User: A tryptophan sits among the helices of this site, along with leucines, glutamines and several arginines. The target is a DinB-like domain-containing protein from Sphaerobacter, possibly just one domain of it.

Target sequence: MPISTDERLAILQDIQREWLALTRAVRDLSDDDLEQGQLANGWTIKVTMGHVTAWERKLIDEIRHLERGEVFNWPHMDVFNPEQAALDASRPAAEIREDFWRTHNELIQLLETTPILSRELVASDTYTHYPDHTAQVMEWRKQIGRG

Starting minibinder: SSAEELFELAAELLEEAKEFPDLEADFRVLKQDARFFRFLAEQTGDPEVRERAKEMAEILEDFLEELEEERERRAA

Structure prediction before any mutation:
Amino acid sequence: MPISTDERLAILQDIQREWLALTRAVRDLSDDDLEQGQLANGWTIKVTMGHVTAWERKLIDEIRHLERGEVFNWPHMDVFNPEQAALDASRPAAEIREDFWRTHNELIQLLETTPILSRELVASDTYTHYPDHTAQVMEWRKQIGRG
Amino acid sequence: SSAEELFELAAELLEEAKEFPDLEADFRVLKQDARFFRFLAEQTGDPEVRERAKEMAEILEDFLEELEEERERRAA
């Protein structure tokens, strides 16, 4: 059964709130900050943004497969994450930044209408995922005195 | 409420953007916000949330027009 409009809006508000917090943490960072800023786990900010984008892209693909009645297969995160990090490390920060906004816009537009939306489907790729990375970037900002 | 936290955060981001503008980043972020608040206003059954979302979208859209005018001035 599709969720109610009220539940859809509640999910989308949770996603938007945590997305805004993440975007606030990164919007004023230069391409050099993205390339050079290293987070506690050893990833650059650029790679971290690409990682968020990659999981949003995975969610988009998953939803589209499920809407067509198709099986969706995805590698375990222990394989997926380091492979994606390696790919994104070689990409320019400007490209990563553009994909960050474009993919999120595509995801939100899909979630506004998809008949299969549920919290179980989306939480781990969105509103429970973004805060982990917001915290990492905010800790980096604190360490370098940027605030 | 969850909606109130969202409105407060959006307003804070807008004020930060007004104080320290970055035309391309602000355009992307604030355009997405305005679109979301228009969607929320259209779909919500809560008249208070509807009015707040419409107001926020209008404020964001007005600022986006200012950013577009500034972009055009810099290109000239």
């Amino acid at each position: 059964m599709p969720i109610s409009t009220d539940e859809r809006l509640a999910i989308l508000q949770d996603i938007q709130r945590e997305w805004l917090a993440l975007t606030r943490a990164v919007r004023d960072l230069s391409d050099d900050d993205l390339e050079q800023g290293q987070l506690a786990n050893g990833w650059t900010i650029k790679v971290t943004m690409g990682h968020v984008t990659a999981w949003e892209r995975k969610l988009i693909d998953e939803i589209r497969h499920l809407e067509r009645g198709e099986v969706f297969n995805w590698p375990h995160m222990d394989v997926f994450n380091p492979e994606q990090a390696a790919l994104d490390a070689s990409r320019p920060a400007a490209e990563i930044r553009e994909d960050f906004w474009r993919t999120h816009n595509e995801l939100i537009q899909l979630l506004e209408t998809t008949p299969i939306l549920s919290r179980e489907l989306v939480a781990s790729d969105t509103y429970t995922h973004y805060p982990d990375h917001t915290a990492q970037v905010m800790e980096w900002r604190k360490q370098i005195g940027r605030g | 409420s969850s909606a109130e936290e969202l409105f407060e955060l959006a307003a804070e981001l807008l004020e930060e953007a007004k104080e320290f503008p970055d035309l391309e980043a602000d355009f992307r972020v604030l355009k997405q916000d305005a679109r979301f608040f228009r969607f929320l206003a259209e779909q919500t059954g809560d008249p208070e949330v509807r009015e707040r979302a419409k107001e926020m979208a209008e404020i964001l859209e007005d600022f986006l027009e200012e950013l577009e005018e500034e972009r055009e001035r810099r290109a000239a």

How do they fit together?

Expert: The structures and binding outcomes here are predictions, with no affinity measurements behind them. The binder's first helix runs along the target's Arg17, Leu20 and Arg24. Its second reaches from the target's Arg27 and Trp101 to Leu9, Leu12 and Glu112.

User: The first round changes the binder's Glu5 to Asn and Glu12 to Phe. What happens?

Expert: Predicted binding stays about the same. On the first helix, Asn5 settles against the target's Arg17, while Phe12 trades a salt bridge with the target's Arg24 for packing against it. That bridge appears dispensable, but the starting design remains the running best.

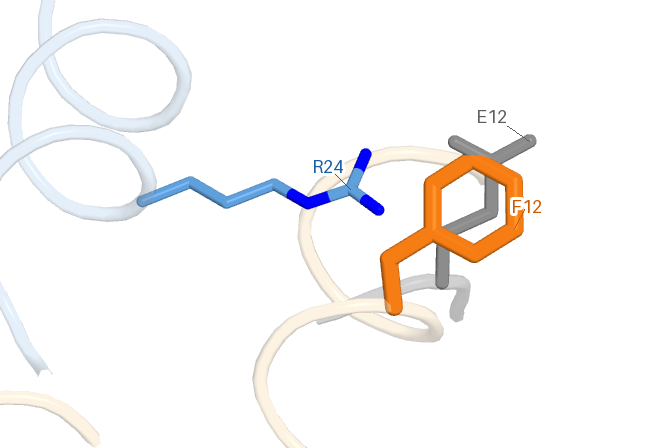
Glu12 to Phe beside the target's Arg24, with the old side chain gray, the new one orange and target residues blue. Only one of the repeated predictions is pictured each time, with dashes for its possible hydrogen bonds; some don't hold up in repeat predictions, and the text doesn't count them.

User: What about Asp33 to Gln and Phe39 to Arg, on the second helix?

Expert: The pair is predicted to weaken binding. Gln33 lacks the aspartate's hydrogen bond to the target's Gln16. Arg39 pairs with the target's Glu112 but abandons its Leu9 and Leu12, so lost hydrophobic cover may contribute. Neither change is kept.

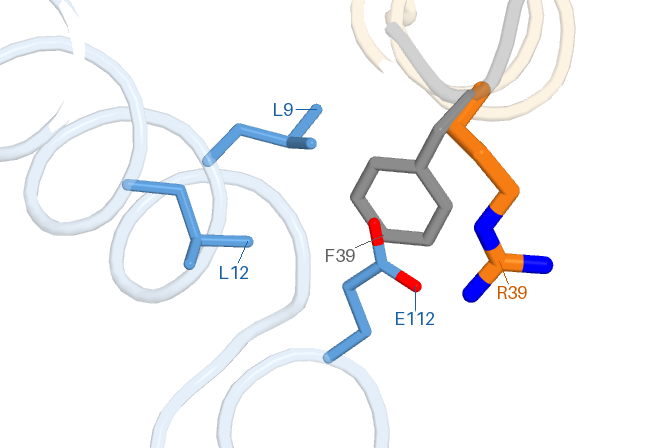
Phe39 to Arg, with the target's Leu9, Leu12 and Glu112.

User: And Ser2 to Arg with Phe20 to Ser?

Expert: This round is predicted to strengthen binding and becomes the running best. Ser2, at the start of the first helix, hydrogen-bonds to the target's Asp14 and Arg17. The longer Arg2 forms a salt bridge with Asp14 and lies along the target's Ala10 and Gln13, plausibly outweighing repulsion from its Arg17 and Arg119. In the loop, Phe20 has no lasting contact and Ser20 only grazes the target's Arg27, though either change could contribute.

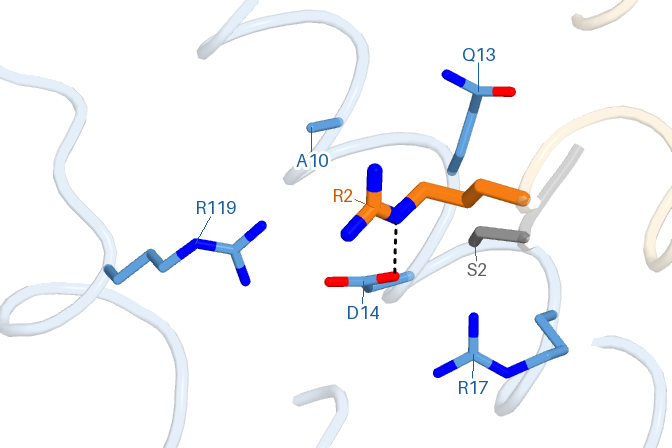
Ser2 to Arg, with the target's Ala10, Gln13, Asp14, Arg17 and Arg119.

User: Building on that, what do Arg28 to Asn and Val29 to Leu do?

Expert: Together they are predicted to strengthen binding, and both carry forward into the new running best. On the second helix, Asn28 gives up a salt bridge to the target's Glu98 but stays against its Trp101. Leu29 keeps valine's contacts with the target's Thr23 and Trp101 and also reaches Leu20. Fuller hydrophobic packing is a likely reason, although the changes are not separated.

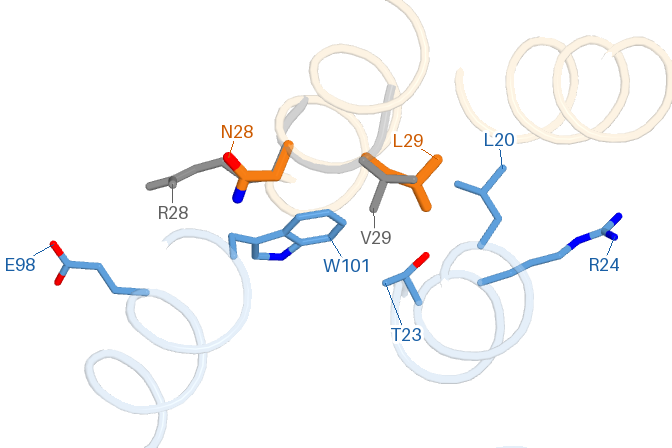
Val29 to Leu and Arg28 to Asn, with the target's Leu20, Thr23, Arg24, Glu98 and Trp101.

User: How about Glu16 to Gln and Ala17 to Gly, late in the first helix?

Expert: They are predicted to weaken binding sharply and are dropped. Gln16 rests against the target's Arg27, losing the salt bridge to Arg24 and the backbone hydrogen bond to Arg27. The binder shifts, and its Leu23 leaves the target's Arg27 and Asp28. Gly17, like alanine, hardly meets the target, but its flexibility may loosen the helix and compound the lost charge.

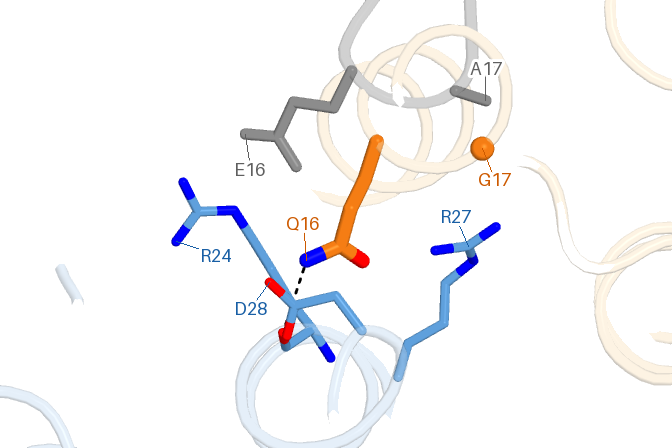
Glu16 to Gln and Ala17 to Gly, with the target's Arg24, Arg27 and Asp28.

User: What comes of Glu12 to Ile and Pro21 to Lys?

Expert: Binding is predicted to hold roughly level, so the running best stands. Ile12 only brushes the target's Arg24, again suggesting that this salt bridge is optional. Loop position 21 makes no lasting contact either way, while the binder's Ser20 gains a hydrogen bond to the target's Arg27.

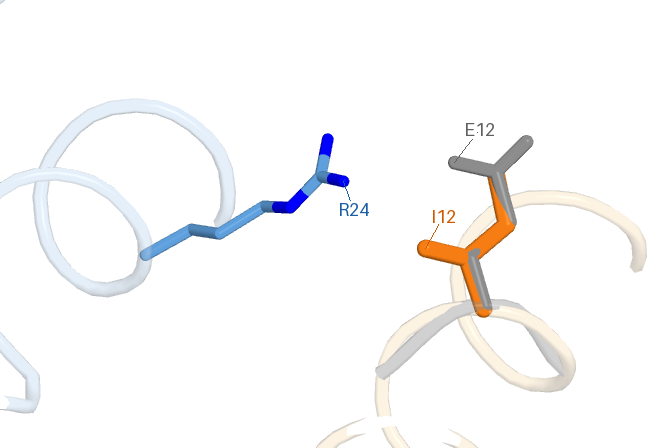
Glu12 to Ile beside the target's Arg24.

User: And Gln32 to Asn with Arg35 to His, on the second helix?

Expert: Little change in binding is predicted, and neither is adopted. Asn32 preserves the hydrogen bond to the target's Gln16. His35 loses touch with the target's Gln109 and replaces the salt bridge to Glu112 with a hydrogen bond. Shorter polar side chains seem adequate when they keep these partners.

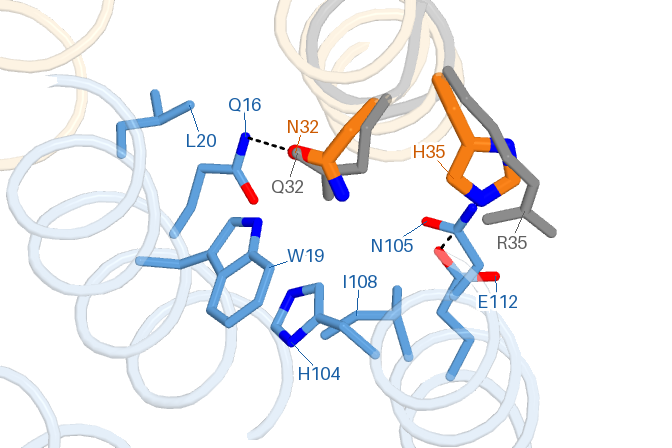
Gln32 to Asn and Arg35 to His, with target residues including Gln16 and Glu112.

User: Back on the first helix, what about Glu5 to Arg and Leu13 to Met?

Expert: Weaker binding is predicted, so both are set aside. Arg5 presses against the target's Arg17, which glutamate only skims, and brings positive charge near its Arg24. Met13 keeps the target's Leu20 but moves from Arg24 to Arg27, where the binder's Glu16 and Leu23 lose contact. Repulsion or crowding could be responsible.

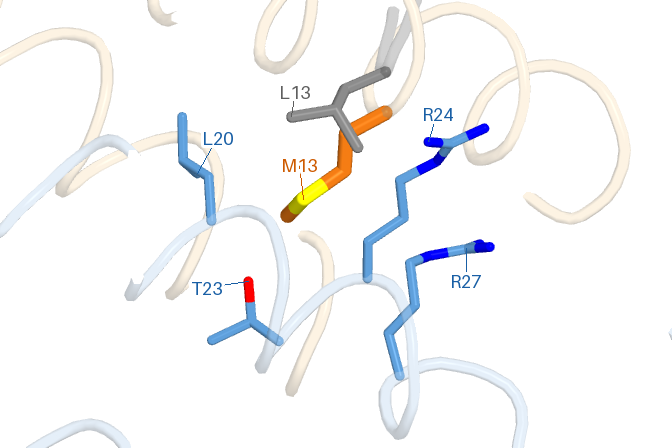
Leu13 to Met, with the target's Leu20, Thr23, Arg24 and Arg27.

User: How do Leu23 to Trp and Asn28 to Leu fare?

Expert: This combination is predicted to weaken binding and is discarded. In the loop, Leu23 nestles against the target's Arg27 and Asp28, whereas Trp23 finds no stable contact, perhaps because it is too bulky. Leu28 still meets the target's Trp101, but the binder's Leu13 and Leu29 slip off the target's Leu20.

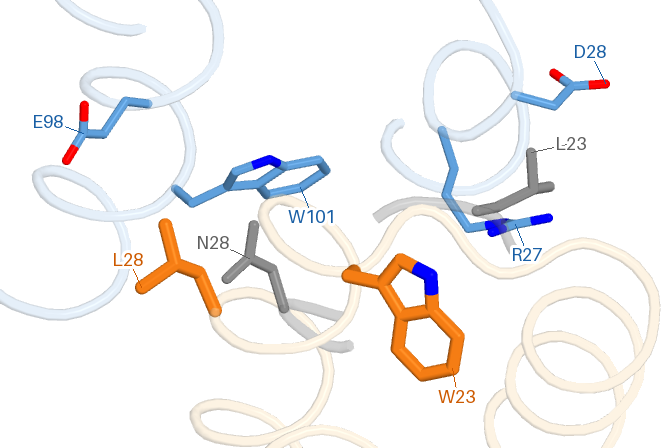
Asn28 to Leu and Leu23 to Trp, with the target's Arg27, Asp28, Glu98 and Trp101.

User: And Leu23 to His with Phe36 to Asn?

Expert: The prediction is for much weaker binding, leaving the running best in place. His23 also fails to hold the target's Arg27 and Asp28. On the second helix, Phe36 spans the target's Leu12, Gln13 and Gln16, but the small, polar Asn36 retains only Gln16. Losing packing in separate regions may explain the size of the drop.

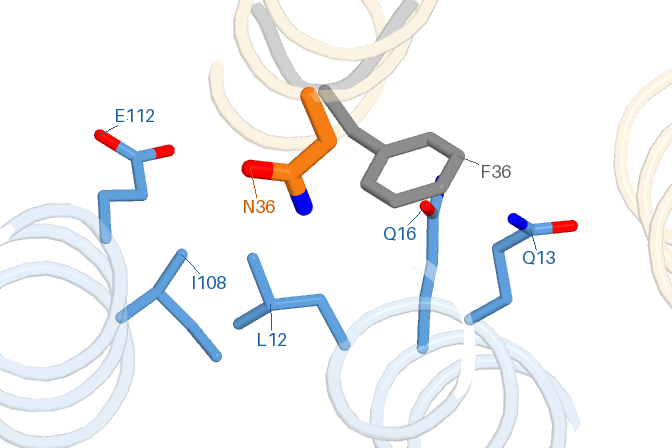
Phe36 to Asn, with the target's Leu12, Gln13, Gln16, Ile108 and Glu112.

User: What about Phe36 to Leu with Leu40 to Phe?

Expert: The swap is predicted to weaken binding and is not retained. Leu36 touches the target's Gln16 and Ile108, while Phe40 keeps the target's Leu9 and takes over Leu12 and Gln13. The patch stays covered, so the contacts offer no clear explanation, though the ring may fit better at 36.

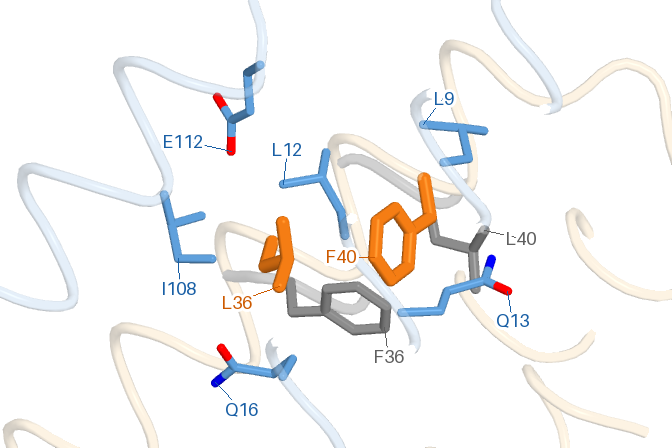
Phe36 to Leu and Leu40 to Phe, with target residues including Leu9, Leu12, Gln13, Gln16 and Ile108.

User: What follows from the binder's Leu9 to Met and Asn28 to Lys?

Expert: Predicted binding is essentially unchanged, as is the running best. On the first helix, Met9 keeps the target's Leu20 and adds Arg17. Lys28 stays against the target's Trp101 and restores the salt bridge to Glu98, with no evident net benefit.

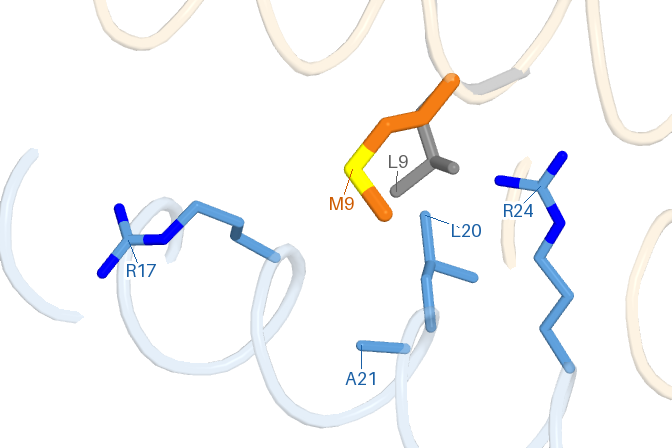
The binder's Leu9 to Met, with the target's Arg17, Leu20, Ala21 and Arg24.

User: And Glu16 to Asp with Asp26 to Ser?

Expert: These are predicted to weaken binding, and neither stays. Asp16 preserves glutamate's links to the target's Arg24 and Arg27. Early in the second helix, Ser26 reduces a salt bridge with Arg27 to a hydrogen bond, and the binder's Leu23 and Ala25 come away from that arginine. The lost charge may matter, as may the shorter reach at 16.

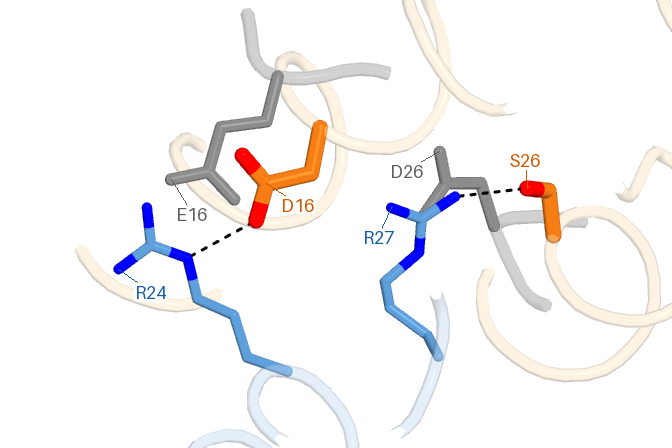
Glu16 to Asp and Asp26 to Ser, with the target's Arg24 and Arg27.

User: What do Asn28 to His and Gln32 to Glu do?

Expert: Binding is predicted to weaken, so the running best holds. His28 remains against the target's Trp101. Glu32 touches the target's Asn105 and loses the hydrogen bond to Gln16, possibly because a carboxylate cannot donate one as glutamine and asparagine can. The binder's Leu13 and Leu29 also lose the target's Leu20.

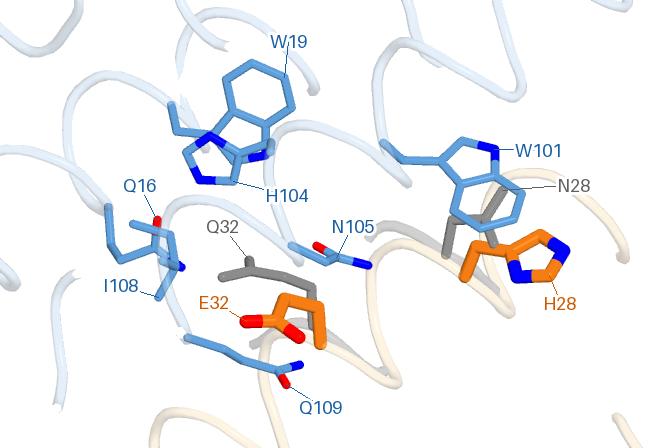
Gln32 to Glu and Asn28 to His, with target residues including Gln16, Trp101 and Asn105.

User: How about Asp33 to Leu and Arg35 to Gln?

Expert: They are predicted to weaken binding and are left behind. Leu33 still meets the target's Leu20 but cannot hydrogen-bond to its Gln16. Gln35 leaves the target's Gln109 and Glu112, only grazing Asn105. Unlike histidine, it finds no substitute for the salt bridge, so either polar loss could count.

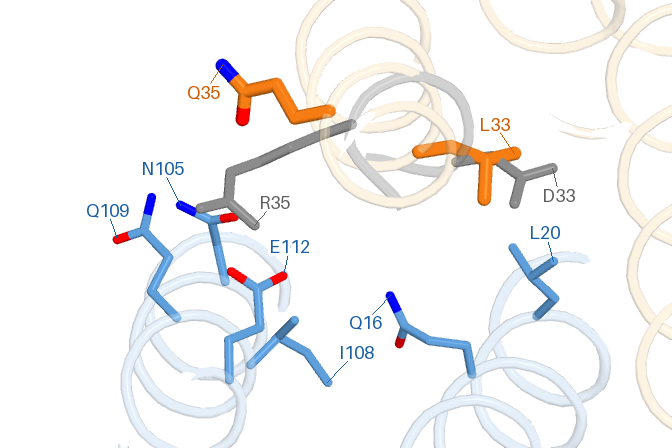
Arg35 to Gln and Asp33 to Leu, with target residues including Gln16, Leu20, Asn105, Gln109 and Glu112.

User: And Leu13 to Met, this time with Phe36 to Gln?

Expert: Predicted binding weakens, and the pair is rejected. Met13 keeps the target's Arg24 but loses Leu20. Gln36 meets the target's Gln16 and Ile108 while releasing Leu12 and Gln13. Every replacement at 36 loses that reach, which suggests the broad ring suits it, though none comes alone.

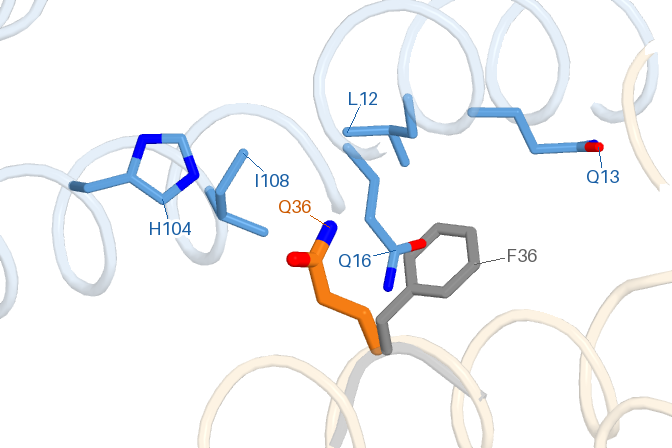
Phe36 to Gln, with the target's Leu12, Gln13, Gln16, His104 and Ile108.

User: What about Leu6 to Phe and Ala17 to Thr, on the first helix?

Expert: This round is predicted to weaken binding and is not carried forward. Phe6 adds the target's Leu20 to leucine's contacts with Gln13, Gln16 and Arg17, and Thr17 gains a hydrogen bond to the target's Arg27. However, the binder's Arg2 leaves the target's Ala10 and Gln13, and its Leu23 leaves Arg27. The larger side chains may displace their neighbors.

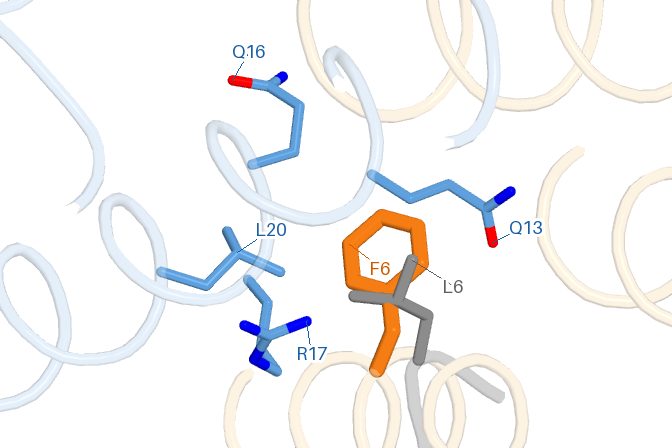
Leu6 to Phe, with the target's Gln13, Gln16, Arg17 and Leu20.

User: Which design is best overall, and what does this target want?

Expert: The best carries Ser2 to Arg, Phe20 to Ser, Arg28 to Asn and Val29 to Leu. It is predicted to bind more strongly than the start, with a confidently modelled interface.

Final sequence: SRAEELFELAAELLEEAKESPDLEADFNLLKQDARFFRFLAEQTGDPEVRERAKEMAEILEDFLEELEEERERRAA

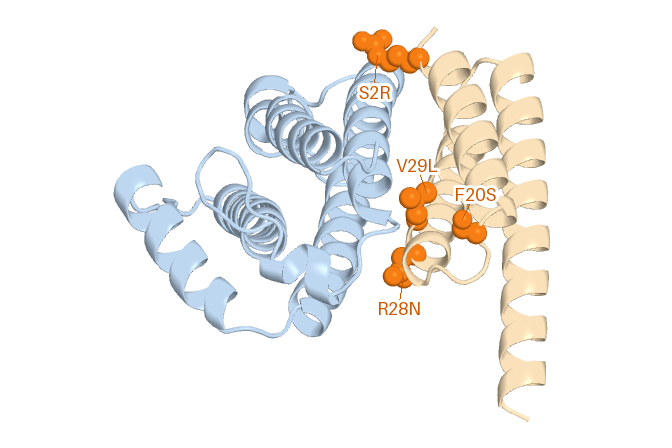
The whole final complex, with the target pale blue, the binder pale orange and side chains that differ from the start as orange spheres.

Because the changes come in pairs, individual preferences are inferences. The predictions favor a hydrophobic center, with the binder's Leu13 and Leu29 against the target's Leu20, Leu29 also meeting Trp101, and Phe36 and Phe39 covering the target's Leu12. Around the target's Arg24 and Arg27, they favor the binder's acidic Glu16 and Asp26 and a compact Leu23. They also favor the binder's Arg2 beside the target's Asp14, hydrogen-bonding side chains at 32 and 33 for its Gln16, and a polar partner at 35 for its Glu112.

Binder positions 9, 12 and 21 look tolerant of the changes tried. The predictions argue against neutralizing the acids at 16 and 26, putting rings at 23, replacing Phe36, or adding positive charge at 5 beside the target's arginines.